# Tuning a minibinder against a Bacillota ferritin

The target was ferritin from Bacillota: MVPPHQMDEVCTLDERLLVLREDLIGELAAINQYQRHAMETMDPRLREIFCRNMNDEKEHVAELMHAIMMLDPVQHRRMMEMMGQMPGMPPLPPLPPGSPGMPGGPGTTPYGLAVEEGKKK

The starting minibinder was: HKREMRERLKRIIIWAIAKLENLFQLAEAIQESIDELEEELEEAEDDDDDDDEEVEELEKEIRVNESILADTFQQIIQTMRRISRLLKLLEKE

A model of the two together, with the target as the first chain:
């Protein structure tokens, strides 16, 4: 008798991934649609909106991909391998001297990690 | 880990709602552009010009914007359906 959960570790069949991937497909299609509209319009006011909306969708794509990687270990591993091989990717900068928990740092600024409760995982 | 996924789903839903608001605003901006073009077309048609290239260009531009507006309404519908599916997924978490 083959252990059933061993098959799940090789092939991730989580139904939530279908929903998230469909959303990702939709966001990528929206990016393409905004780009086509920006290229078609003669109105510079609309072109600026299309370009802004297109770039905003890239943040949504990143968030969706992150959620997918949380549920799909194979996808997560492949993404980490590719990111480690990307030419020209700058290294993560060291924490700046104003980082949360350091003297002289801003209290509640974009360093939101400093305001977390300090609880571990 | 279920709590981290639940919070991420909430964030995705919030962004989808914000996207829906932006799409309504975009639809309004497209309609304003169409209204301005239609007014410009009416003025061009009053000019007794045997060269109708301006009228044809304005009519083409209106048709392009009307197609973009239709695409924008389809995005609104799809975004509402997406929000519904995400809410059901969140409820099961």
């Amino acid at each position: 008798m083959v252990p059933p959960h061993q098959m799940d570790e090789v092939c991730t069949l989580d139904e939530r991934l279908l929903v998230l991937r469909e959303d990702l497909i939709g966001e990528l299609a929206a990016i393409n649609q905004y780009q086509r509209h920006a290229m078609e319009t003669m109105d510079p006011r609309l072109r600026e909106i299309f370009c802004r909306n297109m770039n905003d969708e890239k943040e949504h794509v990143a968030e969706l991909m992150h959620a997918i990687m949380m549920l799909d270990p194979v996808q997560h591993r492949r993404m980490m391998e590719m990111m480690g091989q990307m030419p020209g990717m700058p290294p993560l900068p060291p924490l700046p001297p104003g980082s949360p928990g350091m003297p002289g740092g801003p209290g509640t600024t974009p360093y939101g990690l400093a305001v977390e409760e300090g609880k571990k995982k | 880990h279920k709590r981290e996924m639940r919070e991420r789903l909430k964030r995705i839903i919030i962004w989808a709602i914000a996207k829906l608001e932006n799409l309504f605003q975009l639809a309004e901006a497209i309609q304003e552009s169409i209204d301005e073009l239609e007014e410009e077309l009416e003025e061009a048609e009053d000019d007794d010009d045997d060269d109708d290239e301006e009228v044809e260009e304005l009519e083409k531009e209106i048709r392009v914007n009307e197609s973009i507006l239709a695409d924008t309404f389809q995005q609104i519908i799809q975004t509402m359906r997406r929000i519904s599916r995400l809410l059901k997924l969140l409820e099961k978490e």

Every structure and binding outcome here was computed, and nothing was measured.

## Round 1: I30V, D71N, R82Y

With I30V, D71N and R82Y, the binder likely ranked below its parent, the starting design. On its first helix, V30 still met the target's L46. On its second, N71 lost the hydrogen bond to the target's H37, and Y82 gave up arginine's salt bridges to D23 and E27. We cannot tell which loss mattered.

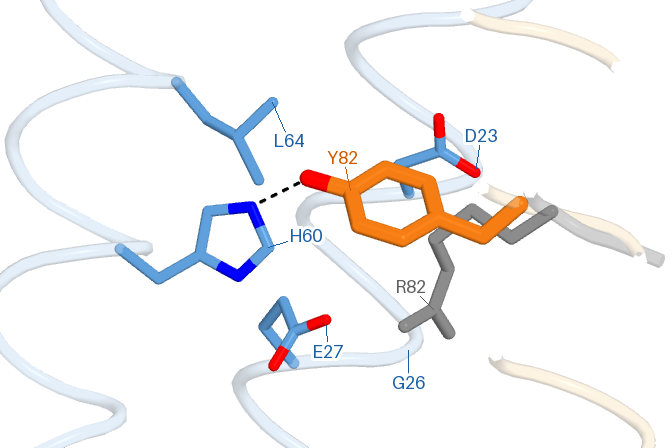
R82Y near the target's D23 and E27, with the old side chain gray, the new one orange and target residues blue. Dashes in these pictures mark polar contacts in a single prediction; some don't hold up in repeat predictions, and the text doesn't count them.

## Round 2: I12V, E61D, E93D

Together, I12V, E61D and E93D decreased predicted affinity. Each shortened a side chain. D61 still reached the target's M42, but V12, in the first helix, kept L64 and lost E63. At the binder's tail, D93 no longer paired with the target's R16.

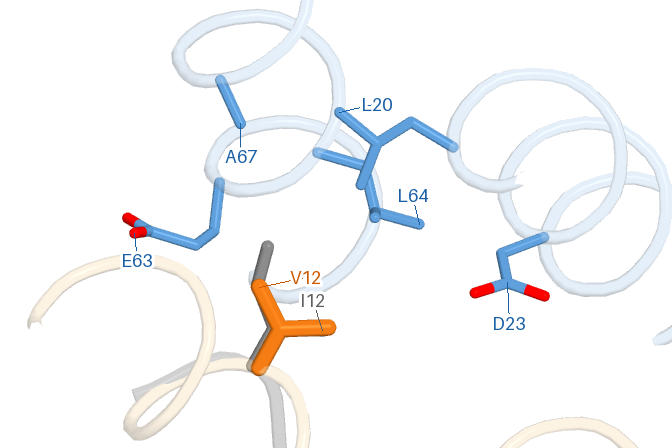
I12V beside the target's E63 and L64.

## Round 3: E4M, I68V, L86S

What E4M, I68V and L86S produced was weaker predicted binding. M4 only grazed the target's M70, V68 retained H37 and F50, and S86 remained marginal. Elsewhere, the binder's M5 lost the target's A67 and R82 lost its salt bridge to D23, so the effect may have been partly indirect.

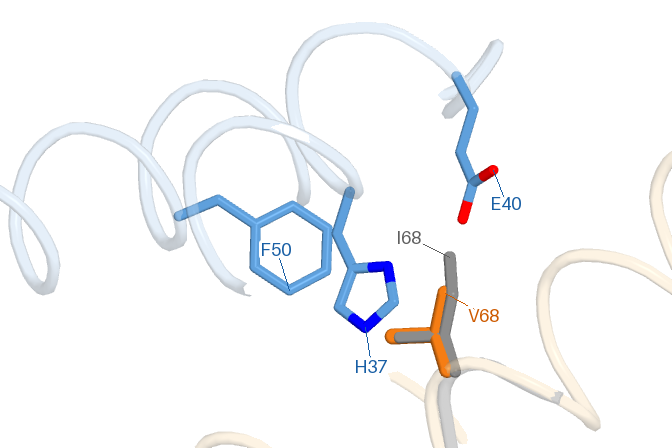
I68V beside the target's H37, E40 and F50.

## Round 4: L26F, L86V, E93D

With L26F, L86V and E93D, the binder likely ranked far below the parent. F26 met the target's I49 and F50, as leucine had, and V86 stayed peripheral. D93 again let go of R16. The binder's I30 also lost the target's L46, perhaps because the nearby ring was too bulky.

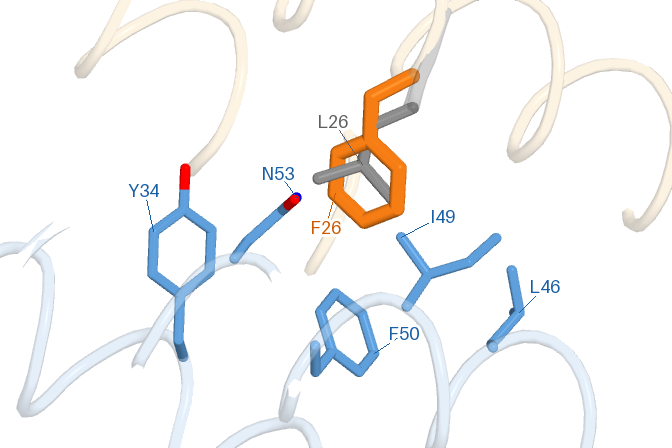
L26F among the target's L46, I49 and F50.

## Round 5: M5F, A16S, I68M

The M5F, A16S and I68M substitutions increased predicted affinity, and this design became the parent. F5 kept the target's M70 and L71 and exchanged A67 for L20, a greasy patch suited to an aromatic ring. S16 just reached the target's H60. Long, flexible M68 added E40 and T41 to H37 and F50. Broader packing plausibly helped, though no substitution was tested alone.

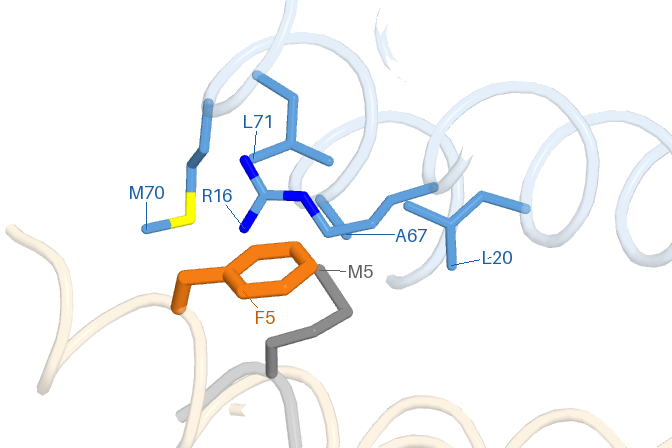
M5F among the target's L20, A67, M70 and L71.

## Round 6: W15G, Q75N, R82H

W15G, Q75N and R82H left predicted binding about the same, and the parent stayed. G15 surrendered tryptophan's packing against the target's E59 and H60. N75 exchanged a hydrogen bond to Y34 for one to Q33, and H82 touched D23 without a salt bridge. The contacts don't explain why these losses cost so little.

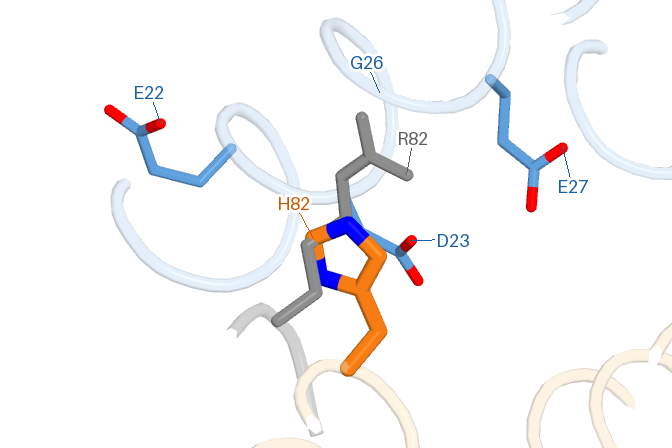
R82H near the target's D23, G26 and E27.

## Round 7: L9F, E61G, R82L

With L9F, E61G and R82L, the binder likely ranked below the parent. F9 gained the target's L20, but the binder's F5 lost it, suggesting competition between the rings. G61 abandoned the target's M42, and L82 put a hydrocarbon against acidic D23.

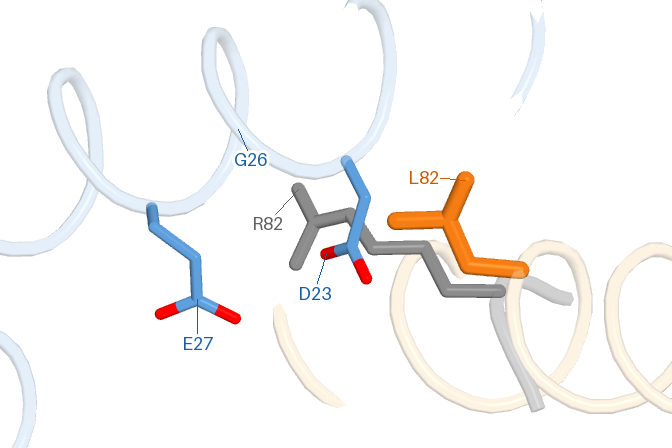
R82L near the target's D23 and E27.

## Round 8: Q25R, Q75F, R82K

Combining Q25R, Q75F and R82K decreased predicted affinity. Position 25, previously free of steady contact, now brought a positive charge near the target's K121. F75 still lay against A30, Q33 and Y34 but could not make glutamine's hydrogen bond to Y34. K82 preserved the D23 salt bridge, making it a less obvious suspect.

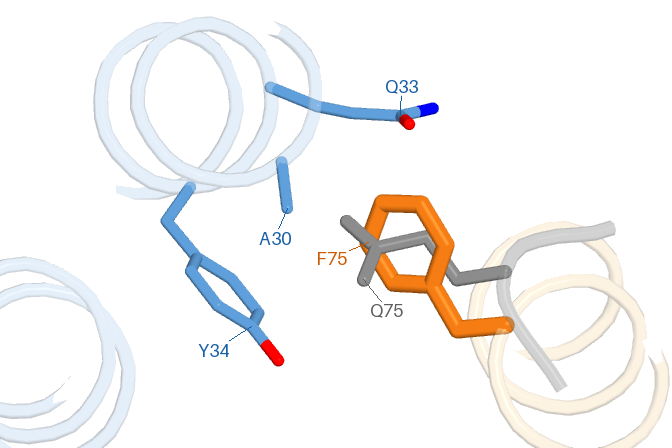
Q75F beside the target's A30, Q33 and Y34.

## Round 9: E4D, M68Y, E93M

What E4D, M68Y and E93M produced was essentially unaltered predicted binding, so none was kept. Y68 retained methionine's neighbors and added hydrogen bonds to the target's E40 and the backbone of T41. Meanwhile, D4 drew back from M70 and M93 lost the R16 salt bridge. Gains and losses may have canceled.

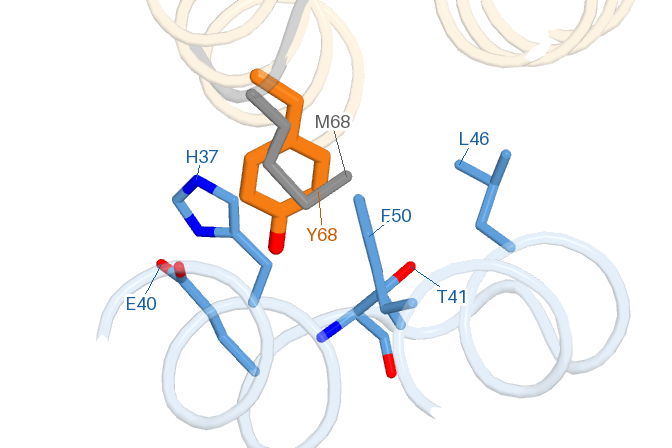
M68Y among the target's H37, E40, T41 and F50.

## Round 10: R8S, M68I, E93T

With R8S, M68I and E93T, the binder likely ranked alongside the parent, which we kept. R8 had formed a salt bridge to the target's E63 and spanned H66, A67 and M70; serine offered just a hydrogen bond to E63. I68 retreated to H37 and F50, and T93 left R16. Apparently neither salt bridge was essential.

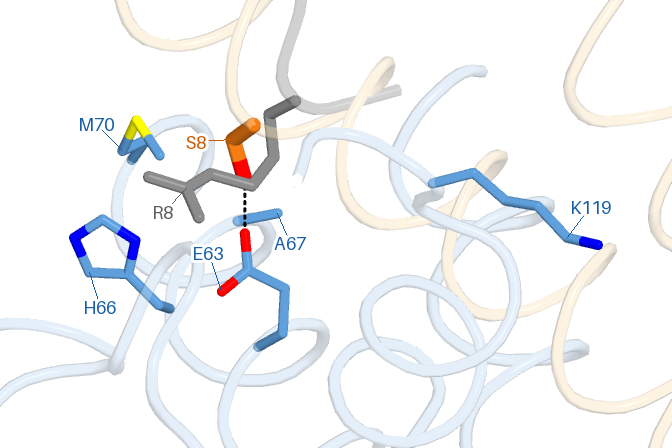
R8S near the target's E63, H66, A67 and M70.

## Round 11: V64K, M68L, Q75L

The V64K, M68L and Q75L substitutions decreased predicted affinity. On the second helix, K64 added a hydrogen bond to the backbone of the target's E40, while L68 lost E40 and T41. L75 lost Q33 and the hydrogen bond to Y34. Since a similar retreat at 68 had just been tolerated, I suspect the loss of polarity at 75.

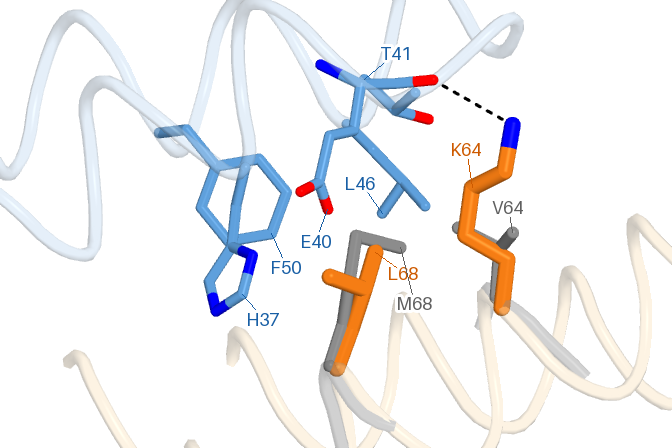
M68L and V64K near the target's H37, E40, T41 and F50.

## Round 12: I12A, L23F, E93K

I12A, L23F and E93K produced much weaker predicted binding. A12 lost both E63 and L64 on the target, and K93 had the wrong charge for R16. F23 settled against the target's Y34, but the binder's Q75 lost its hydrogen bond there. As in round 2, trimming I12 accompanied a decline, though position 93 changed both times too.

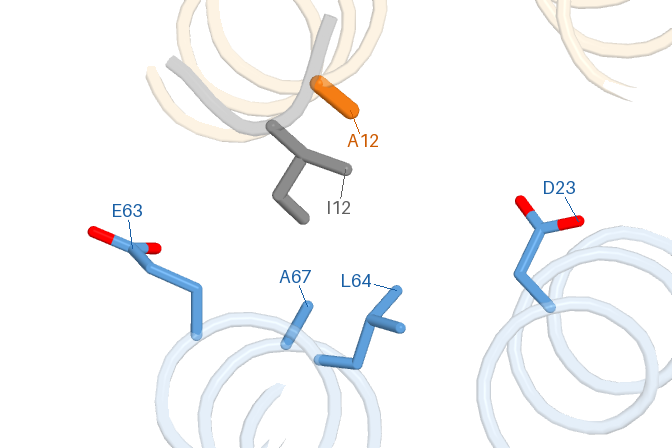
I12A near the target's E63 and L64.

## Round 13: E36R, R82K, L89M

With E36R, R82K and L89M, the binder likely ranked level with the parent, which remained. At the first helix's far end, R36 turned a salt bridge with the target's R45 into a like-charge encounter. K82 paired with D23 and E27, possibly compensating, and M89 preserved leucine's contacts with R16 and V19.

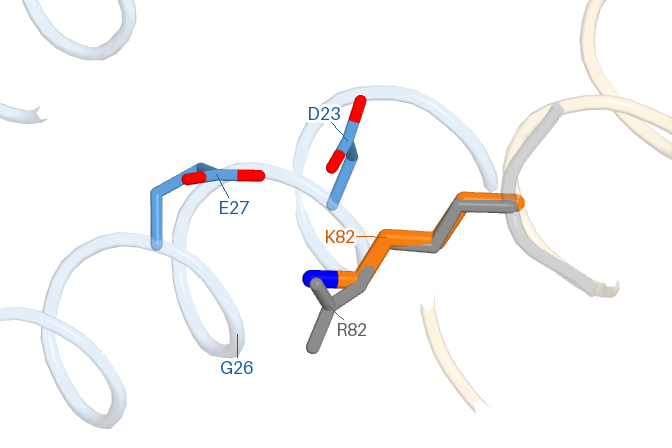
R82K near the target's D23 and E27.

## Round 14: R8V, W15L, M68I

Together, R8V, W15L and M68I did not appreciably alter predicted affinity, and none was kept. V8 retained the target's A67 and M70 but no polar bonds. L15 added E63 to E59 and H60, while I68 lost T41. The binder's S16 now hydrogen-bonded to the target's H60.

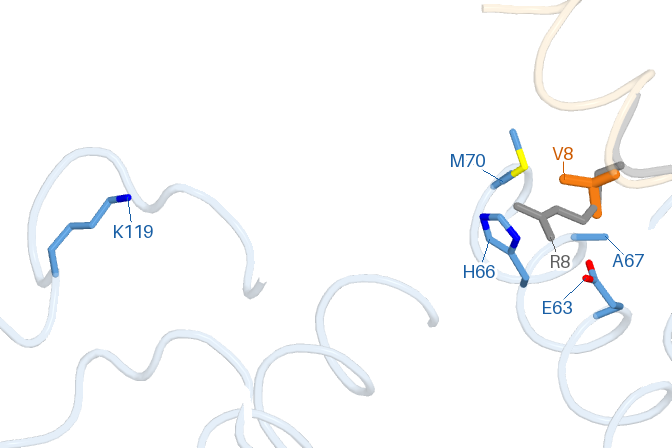
R8V near the target's E63, H66, A67 and M70.

## Round 15: R8A, W15L, R82H

What R8A, W15L and R82H produced was tighter predicted binding, and this design became the parent. A8 touched only the target's M70, and H82 only D23. L15 again covered E59, H60 and E63. The binder's S16 bonded to H60, and its K19 gained packing against the target's E27. Smaller side chains may have let the helix seat better, but W15L and R82H had each appeared in neutral rounds, so the credit belongs to the combination.

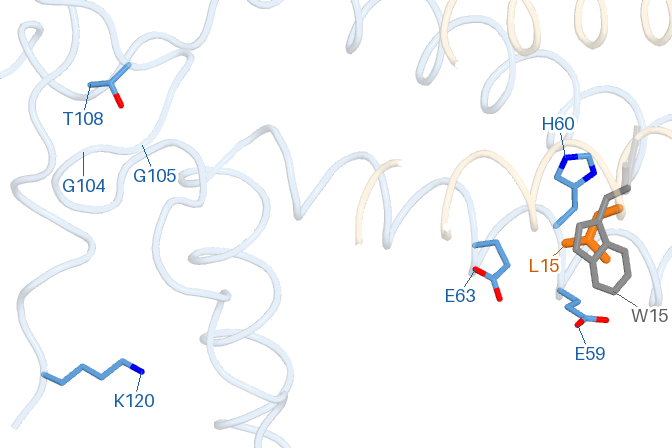
W15L beside the target's E59, H60 and E63.

## Round 16: L15S, A29W, L89E

With L15S, A29W and L89E, the binder likely ranked far below the new parent. S15 traded leucine's packing for a hydrogen bond to the target's E63, and the binder's R11 and S16 lost their bonds to E63 and H60. Bulky W29 reached the target's R45 and I49, while E89 lost R16 despite their opposite charges. Glycine had been tolerated at 15, so size there cannot be the whole explanation.

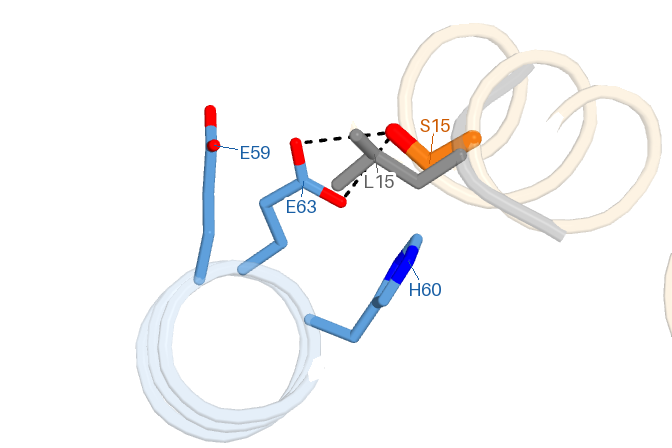
L15S near the target's E59, H60 and E63.

## Round 17: A8I, K19N, Q75Y

The A8I, K19N and Q75Y substitutions sharply decreased predicted affinity. I8 added contacts with the target's H66 and A67. However, neutral N19 lost lysine's salt bridge to E27, offering only a hydrogen bond to E57, and Y75 lost Y34. Those polar losses probably outweighed the added packing.

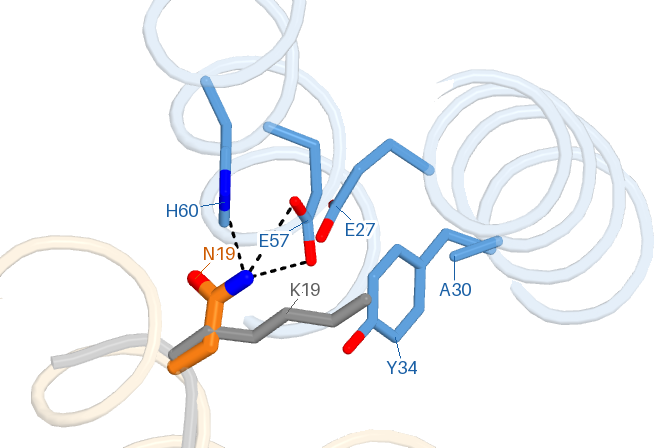
K19N near the target's E27, E57 and H60.

## What this target wants

The best design came from round 15, carrying M5F, R8A, W15L, A16S, I68M and R82H. It was predicted to bind far better than the start, with a confidently modelled interface.

Its sequence was: HKREFREALKRIIILSIAKLENLFQLAEAIQESIDELEEELEEAEDDDDDDDEEVEELEKEIRVNESMLADTFQQIIQTMRHISRLLKLLEKE

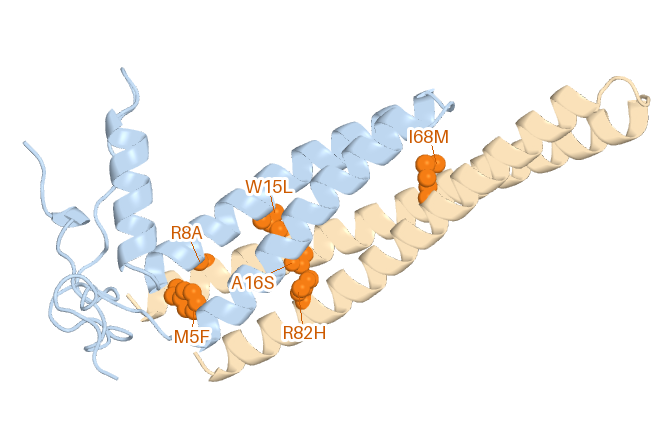
The final complex, with the target pale blue, the binder pale orange and side chains that differ from the start as orange spheres.

Because substitutions always came in groups, these preferences are inferences. The predictions favor hydrophobic side chains along the binder's first helix: F5 against the target's L20, M70 and L71, I12 against L64, L15 across E59, H60 and E63, and L26 and I30 over L46, I49 and F50. On the second helix, they favor M68 against the target's H37 and F50, though tyrosine and isoleucine were tolerated, and a nonpolar residue at 89 against R16 and V19.

They also favor selected polar contacts: the binder's K19 with the target's E27, S16 with H60, D71 with H37, and Q75 with Y34. Arginine was dispensable at binder positions 8 and 82, where alanine and histidine served in the best design.

The predictions argue against shrinking I12, neutralizing K19, shortening E61, or placing aromatic or greasy residues at 75. Added bulk at 9, 23, 26 or 29 also appeared only in designs predicted to bind more weakly, even when it made new contacts.